A binder at this site on the SiaC family regulatory phosphoprotein domain-containing protein from Salinivirgaceae faces a mixed chemical problem. The mostly helical surface sets a row of acidic side chains beside basic, aromatic and small residues, and any charge that gets buried needs a partner to replace the water it loses.

Target sequence: MSIYIHEPTSDLPSITLDSRTGTFEIGGTSFPEDAHEFFKPVLEWIDEFMEDPLDELCLCFKLTYYNTSSSKIIHTIFEKFEELYDKGYAITIEWYHDAEDEDMYESGLAYKERIDIPFEIIEM

Starting antibody Fv: VH: EVQLQESGPGLVQPSQSLSITCTVSGFSLTDYKVHWVRQSPGKGLEWLGVIWADGTTKYNAAFISRLSISKDNSKSQVFFKMNSLQTNDTAIYFCVRGKGKRFRLDYWGQGTLVTVSA VL: DVLMTQTPLSLPVSLGDQASISCRSSQTLENGLFYGDVEWYLQKPGQSPKLLIYKTSRLASGVPDRFSGSGSGTDFTLKISRVEAADLGVYYCFQDFHDPATFGGGTKLEIK

Structure prediction before any mutation:
């Protein structure tokens, strides 16, 4: 139904959420001082989307850096979409990392081991 | 309808081995993992181990030296084997279906009582 | 091993009462990437355990909404807003965040 866009800064990620196309993209650097407050509109958008979701969704994560509080929010986002996945919606997660970024690759593996949604780890 | 049913020996003497067969229906062992859990008066519920859809296994470290889990996908059977039983291994043994990557134990067998007695 | 301590061990109630059961872990169920969760199981007399709640607060299929779960870290709670006869039995919490996965010792919900 709605589109949510956040333009990136040096400390905050780019975010594009489009309920009509099923696009969910977060990229760049996520180092908010208060991750809960910063991501609140994202979590609220997701809750609204869940009331009338599309049949097919792609969640794309193109982060280059994120802090611990952001990682907990990312886990919360995955758990919200797992609820849709459990209902039979076609959901995939694409987790991007730069070739040299071993830490981002390992973070992707850690999520993949816990998250039920099909999880693709993609080198940029 | 998802069902799991354990079939075991009932009575075992100390130092002997235990074999239990879990027969499943309503789902494929190529799609789901199966856990083993036992229940005893002394220790309550204990998680023993798991076999994943791809056949890999993980065991509770307390049992790893004497426990093996295997399966036959075409027969819809999971096999539990535990060696060197003692009287404190007396328990009800359950096979349990697991859903997802975490240990969401969504369907339990009826359990089979195994008594270890001289 | 992570010890899951449930209180109370026995909870006598009248039908229609609110009930609250606590589960406390000996280690926090979280790390730098994840928060961990607790599942709740009900075992009625003569039956196998049945899943009630997963991921701390999600109701399993067919579980009525008078059940709720909450908590994080070391402290987790199951609540029943109005106890019915079908709710009587032993409640177990369960963690699979730390190896090995462990159950709580159980809480018996019974009639006064």
């Amino acid at each position: 139904m709605s589109i949510y866009i956040h333009e990136p800064t040096s400390d905050l990620p780019s975010i594009t959420l489009d309920s009509r196309t099923g696009t969910f993209e977060i990229g760049g650097t996520s180092f908010p001082e208060d991750a809960h407050e910063f991501f609140k509109p994202v979590l609220e958008w997701i809750d609204e989307f869940m009331e009338d979701p599309l049949d097919e969704l792609c969640l794309c994560f193109k982060l280059t850096y994120y802090n611990t509080s952001s990682s907990k929010i990312i886990h919360t986002i995955f758990e919200k979409f797992e609820e849709l996945y459990d209902k039979g919606y076609a959901i995939t997660i694409e987790w991007y990392h730069d070739a040299e970024d071993e830490d981002m690759y390992e973070s992707g593996l850690a999520y993949k081991e816990r998250i039920d949604i099909p999880f693709e780890i993609i080198e940029m | 309808e998802v069902q799991l049913q354990e079939s075991g020996p009932g009575l075992v003497q100390p130092s002997q081995s235990l074999s239990i067969t879990c027969t499943v229906s309503g789902f494929s062992l190529t799609d789901y993992k199966v856990h083993w859990v036992r229940q005893s008066p002394g220790k309550g519920l204990e998680w023993l181990g798991v076999i994943w859809a791809d056949g890999t296994t993980k065991y509770n470290a307390a049992f790893i030296s004497r426990l093996s889990i295997s399966k036959d996908n075409s027969k819809s059977q999971v096999f539990f084997k535990m060696n060197s039983l003692q009287t404190n291994d007396t328990a009800i043994y359950f096979c349990v279906r697991g859903k997802g990557k975490r240990f969401r134990l969504d369907y339990w067998g009826q359990g089979t009582l195994v008594t270890v007695s001289a | 091993d992570v010890l899951m301590t449930q209180t109370p061990l026995s909870l006598p109630v009248s039908l229609g009462d609110q009930a609250s059961i606590s589960c406390r872990s000996s280690q926090t169920l979280e790390n730098g990437l994840f928060y961990g969760d607790v599942e709740w199981y009900l075992q009625k007399p003569g039956q196998s355990p049945k899943l009630l709640i997963y991921k701390t607060s999600r109701l399993a299929s067919g579980v009525p909404d008078r059940f709720s779960g909450s908590g994080s870290g070391t402290d987790f709670t199951l609540k029943i807003s109005r106890v019915e006869a079908a709710d009587l039995g032993v409640y177990y919490c369960f963690q699979d965040f730390h190896d090995p996965a462990t159950f709580g010792g159980g809480t018996k919900l019974e009639i006064k």

All structures and binding effects here are computed predictions, not laboratory measurements. Numbering runs sequentially along each chain. Binder residues are marked VH or VL, and unmarked residues belong to the target. The starting design is the current lead until a variant improves on it.

## Round 1

What happens with VL R58E in CDR-L2 and VL F97L in CDR-L3?

Prediction: The variant is predicted to bind much more weakly, and neither edit is kept. In the current lead, VL R58 forms a salt bridge with E83, and VL F97 rests against R114. The variant cannot be placed reliably, so its contacts are unknown. A glutamate facing E83 could be repelled, and leucine lacks a flat ring to lay against arginine.

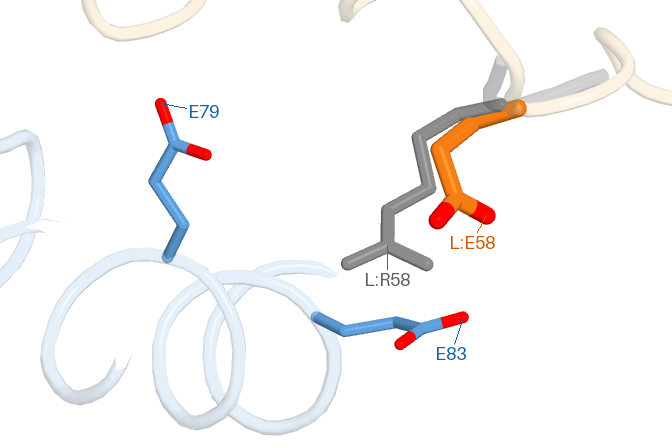
VL R58E near target E79 and E83, overlaid on the earlier pose, with the old side chain gray, the new one orange and target residues blue. Here and below, any dashes link polar atoms that lie close in one sampled model; some don't hold up in repeat predictions, and the text doesn't count them.

## Round 2

How do VL F34L and VL Y35P, both in CDR-L1, affect binding?

Prediction: Predicted affinity falls, so the current lead stands. VL F34 lies against H75, A110, Y111 and R114, while VL Y35 contacts H75 and hydrogen-bonds to E79. No dependable structure emerges for the variant. Proline removes both a ring and a backbone NH, and may distort the loop.

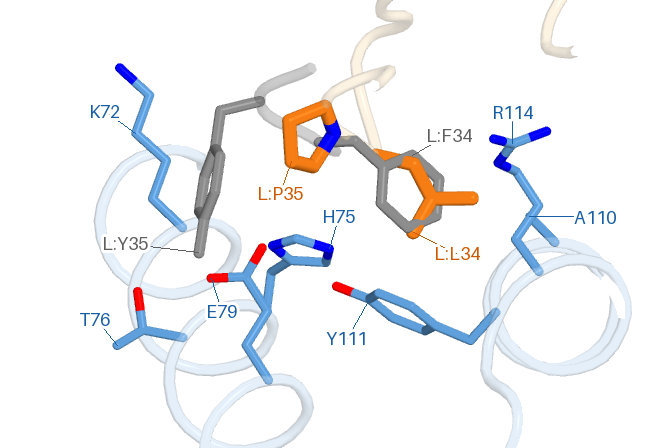
VL F34L and VL Y35P with target K72, H75, E79, Y111 and R114.

## Round 3

What follows from combining VL Y35F, VL Y54F and VL F97L?

Prediction: Predicted affinity falls sharply, and the edits are dropped. VL Y35F removes the hydroxyl that bonds to E79, VL F97L removes the ring beside R114, and framework residue VL Y54 only grazes D86 to begin with. With the new binding geometry uncertain, their effects cannot be separated.

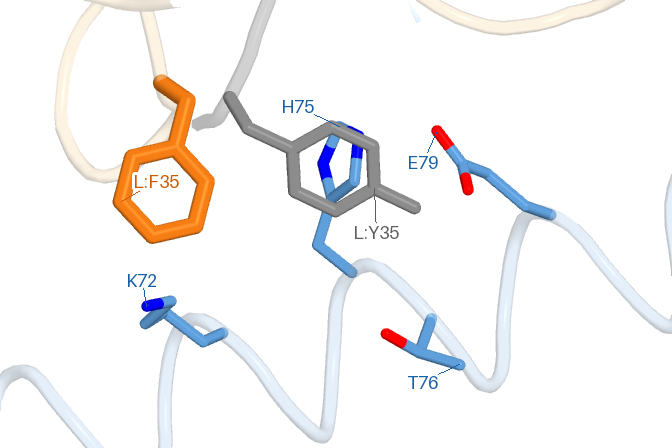
VL Y35F with target K72, H75, T76 and E79.

## Round 4

What if two glycines change, through VH G100P in CDR-H3 and VL G32Y in CDR-L1?

Prediction: This design is predicted to bind more weakly and is set aside. VH G100 brushes D116, and VL G32 makes a backbone hydrogen bond to S71. The replacements have no trustworthy placement, but proline could restrict its loop, or tyrosine could crowd the interface.

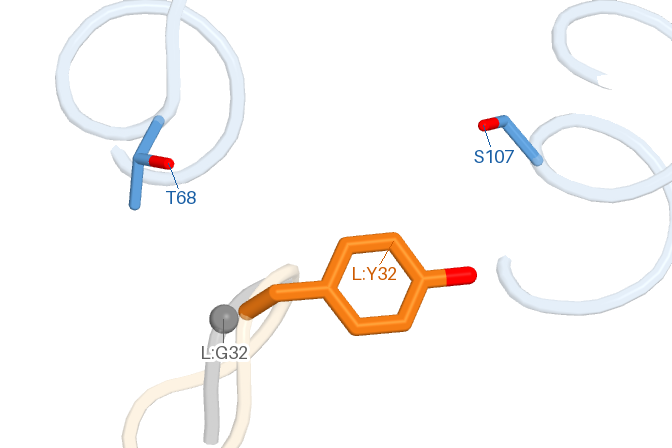
VL G32Y with target T68 and S107.

## Round 5

What is the effect of removing two charges with VL E30Q and VL R58I?

Prediction: Much weaker binding is predicted, leaving the current lead in place. VL E30, in CDR-L1, has only marginal contact with K72, whereas VL R58 pairs with E83. Isoleucine cannot form that salt bridge, a plausible cost, though the variant's contacts are unresolved and either edit may matter.

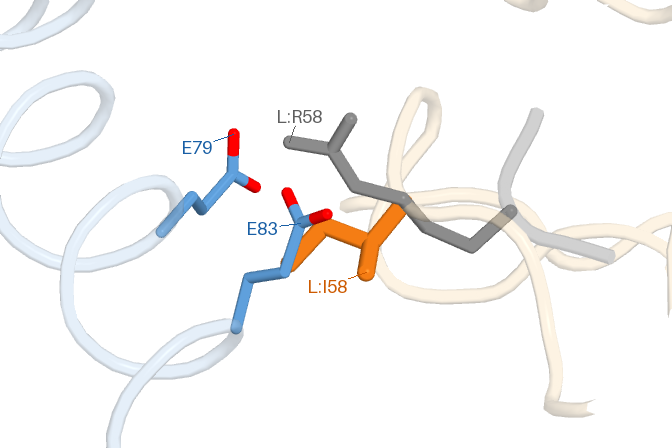
VL R58I with target E79 and E83.

## Round 6

How do VL Y35F and VL F97L fare as a pair?

Prediction: Predicted affinity again falls steeply, and the pair is discarded. The hydroxyl for E79 and the ring for R114 are gone, and no reliable complex shows what replaces them. A loss like that of round 3 therefore does not require VL Y54F.

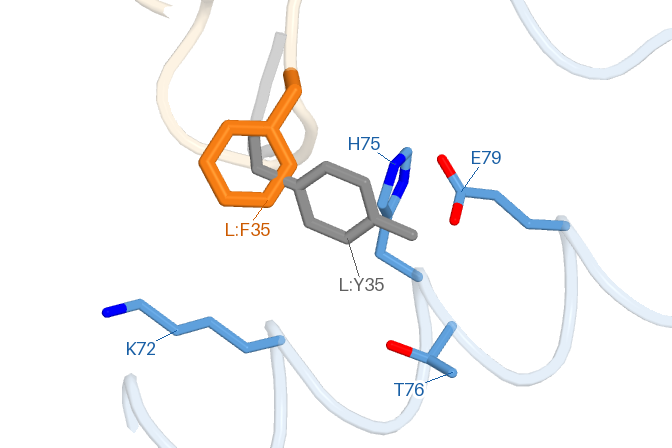
VL Y35F beside target K72, H75, T76 and E79.

## Round 7

What happens when VL Y35F accompanies VL F34L?

Prediction: The variant is predicted to bind more tightly and becomes the current lead. VL L34 keeps A110, Y111 and R114 but leaves H75. VL F35 gives up E79 and lies against K72 and H75. Nearby, VL L33 gains contact with S107, while VL N31 loses a backbone hydrogen bond to K72.

This design differs from that of round 2 only at VL position 35, so phenylalanine is favored over proline there. It also shows that VL Y35F can be tolerated, which casts suspicion on VL F97L in rounds 3 and 6.

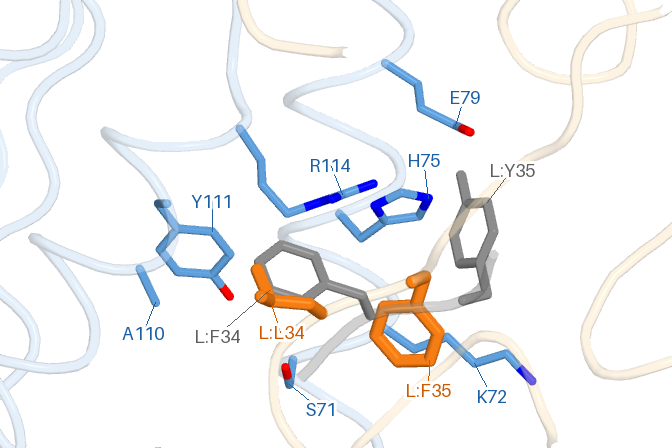
VL F34L and VL Y35F with target K72, H75, E79, A110, Y111 and R114.

## Round 8

What do two aromatic edits, VL L33F and VL L34F, do?

Prediction: Predicted affinity falls, and both leucines stay. VL F33 retains the backbone hydrogen bond to S71 but loses the leucine's packing against S107 and Y111. VL F34 regains H75, VL E30 pairs with K72, and VL F35 adds a backbone hydrogen bond to H75. These gains apparently fail to compensate, perhaps because adjacent rings fit this patch poorly.

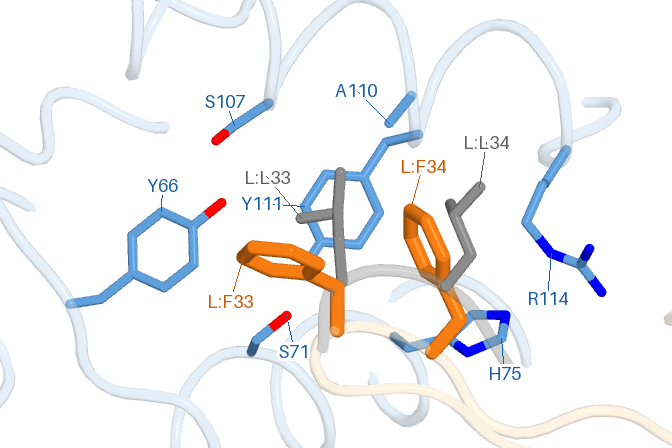
VL L33F and VL L34F with target S71, H75, S107, A110, Y111 and R114.

## Round 9

How does the design respond to VH R102Y in CDR-H3 and VL K55R in CDR-L2?

Prediction: It is predicted to bind far more weakly, so neither edit survives. The tyrosine contacts and hydrogen-bonds to R114 but forfeits the salt bridge from VH R102 to E82. VL K55 pairs with E82, D86 and D116, whereas arginine keeps only the E82 bridge, adding contact with E79 and a bond to the R114 backbone.

Elsewhere, VL R58 gains a bridge to E82, VL L33 reaches Y66, and VL F97 leaves R114. Poorer charge pairing across the acidic patch may explain the loss.

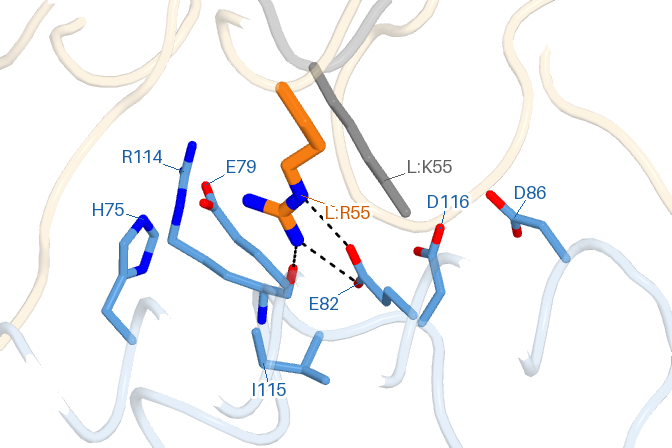
VL K55R with target E79, E82, D86, R114 and D116.

## Round 10

What if VH R102Y comes with VL R58H?

Prediction: A large fall in predicted affinity leaves the current lead unchanged. There, VH R102 pairs with E82, while VL R58 touches E83 and bonds to the E79 backbone. The variant's placement is uncertain, but removing two positive charges beside acidic residues could be costly.

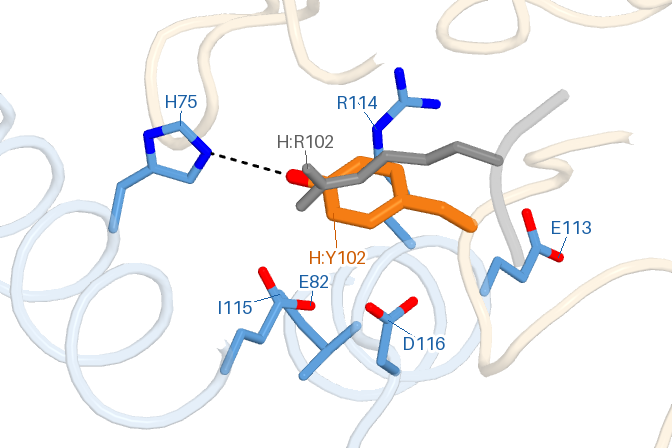
VH R102Y with target E82, R114 and D116.

## Round 11

What results from VH R102S, VL G32D and VL L33I together?

Prediction: Predicted affinity rises, and all three edits enter the current lead. VH S102 makes no lasting contact, giving up the arginine's bonds to E82 and the R114 backbone but also removing a positive charge beside R114. VL D32 and VL I33 preserve the backbone hydrogen bonds to S71, and isoleucine adds A110 to its contacts with S107 and Y111.

VL E30 and VL N31 now bond to K72, and VL L34 reaches H75, although VL K55 loses D116. Better seating of CDR-L1 and reduced repulsion are both plausible, but no single edit can be credited.

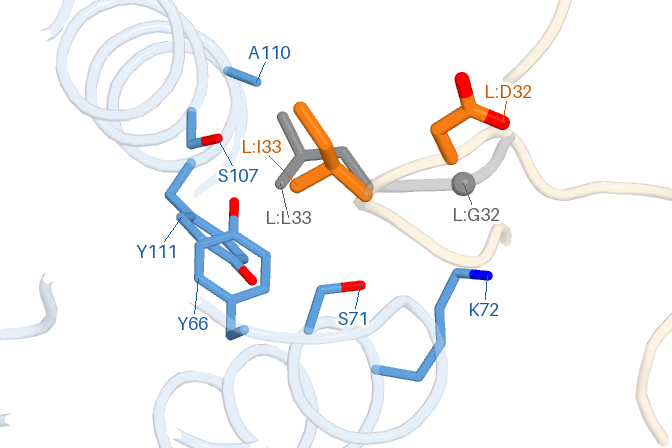
VL L33I and VL G32D with target S71, K72, S107, A110 and Y111.

## Round 12

How do the CDR-L1 edits VL D32E, VL F35L and VL D37E perform?

Prediction: The variant is predicted to bind more weakly and is not retained. VL E32 still bonds to S71 through the backbone, and VL E37 remains an acid near E79. VL L35 keeps K72 and the backbone bond to H75 but loses the ring's packing against H75, T76 and E79. VH K101 also loses its bond to the I115 backbone. Reduced coverage of the helix is a likely contributor.

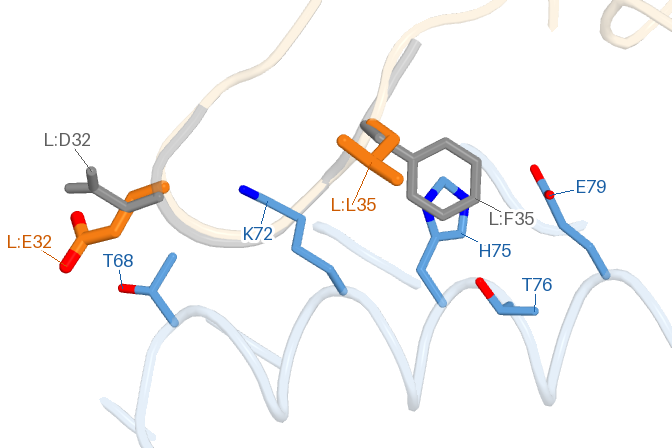
VL F35L and VL D32E with target T68, K72, H75, T76 and E79.

## Round 13

What comes of VL Y54F in the framework with VL H98K in CDR-L3?

Prediction: The design is predicted to bind more tightly and takes over as the current lead. Neither original residue holds a steady contact. Afterward, VL F54 only skims D86, and VL K98 still has no stable partner. VH K101 gains packing against D116, while VL R58 loses its bond to the E79 backbone. These contacts do not clearly explain the gain.

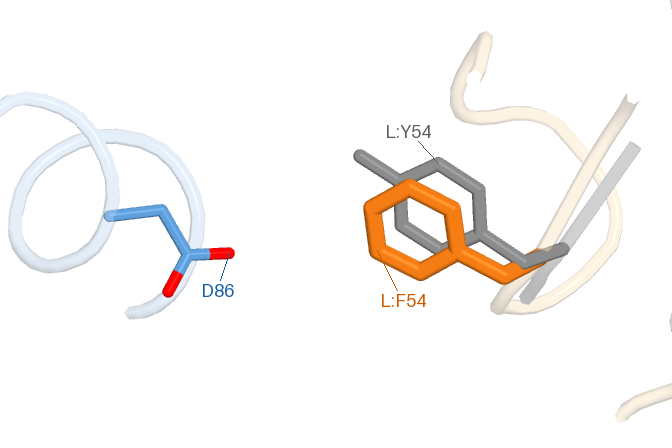
VL Y54F with target D86.

## Round 14

What does the charge reversal VL D37K do alongside VL F54M?

Prediction: Predicted affinity falls a long way, and the current lead holds. VL K37 turns a like-charge approach to E79 into a salt bridge, VL M54 has no steady contact, and VL F97 gains a backbone bond to R114. However, packing is lost between VH K101 and D116, VL L34 and A110, and VL F35 and T76. The new bridge may not repay a poorer fit elsewhere.

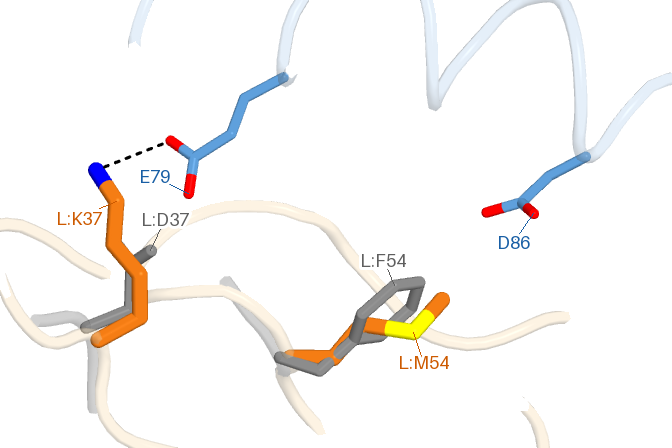
VL D37K and VL F54M with target E79 and D86.

## Round 15

Where do VH K101V, VL L34R and VL F54Y take the design?

Prediction: It is predicted to bind much more weakly, and the edits are rejected. VH K101, in CDR-H3, bonds to the backbones of K112 and I115 and lies along E113, R114 and D116. Valine lacks both its reach and its amine. VL L34R puts a positive charge where leucine meets A110, Y111 and R114, and VL F54Y restores a hydroxyl near D86. The first two look costly, though no reliable structure confirms this.

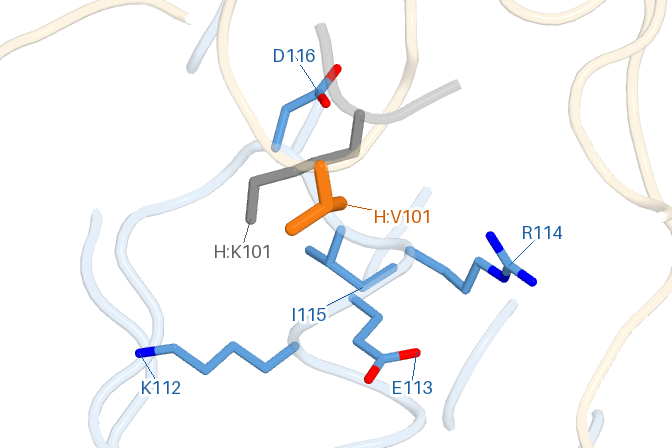
VH K101V with target K112, E113, R114, I115 and D116.

## What the predictions favor

The best design is that of round 13, predicted to bind far more tightly than the start, with a confidently modelled interface. It carries VH R102S and the VL edits G32D, L33I, F34L, Y35F, Y54F and H98K.

Final sequence: VH: EVQLQESGPGLVQPSQSLSITCTVSGFSLTDYKVHWVRQSPGKGLEWLGVIWADGTTKYNAAFISRLSISKDNSKSQVFFKMNSLQTNDTAIYFCVRGKGKSFRLDYWGQGTLVTVSA VL: DVLMTQTPLSLPVSLGDQASISCRSSQTLENDILFGDVEWYLQKPGQSPKLLIFKTSRLASGVPDRFSGSGSGTDFTLKISRVEAADLGVYYCFQDFKDPATFGGGTKLEIK

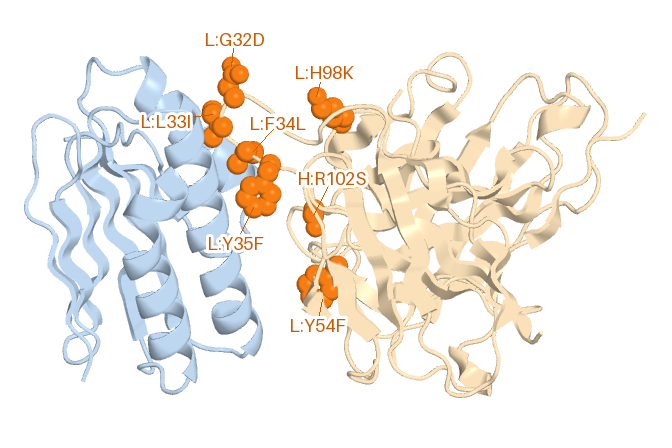
The final complex, with the target pale blue, the binder pale orange and side chains that differ from the start as orange spheres.

The predictions favor a CDR-L1 that combines backbone hydrogen bonds to S71, K72 and H75 with fitted hydrophobic side chains: aliphatic VL I33 and VL L34 against A110 and Y111, and aromatic VL F35 along the helix from K72 to E79. In CDR-H3, they favor the long, amine-tipped VH K101 across K112 to D116.

Complementary charges surround this core. VL K55 pairs with E79 and E82, VL R58 with D86, VH R104 with D116, VL E30 with K72, and VL D96 with R114.

Because the edits come in groups, the cautions are tentative. The predictions argue against proline or leucine at VL 35, paired rings at VL 33 and 34, a positive charge at VL 34, and leucine at VL 97. They also discourage replacing VH K101, VL K55 or VL R58, or gaining a salt bridge at the expense of the surrounding packing.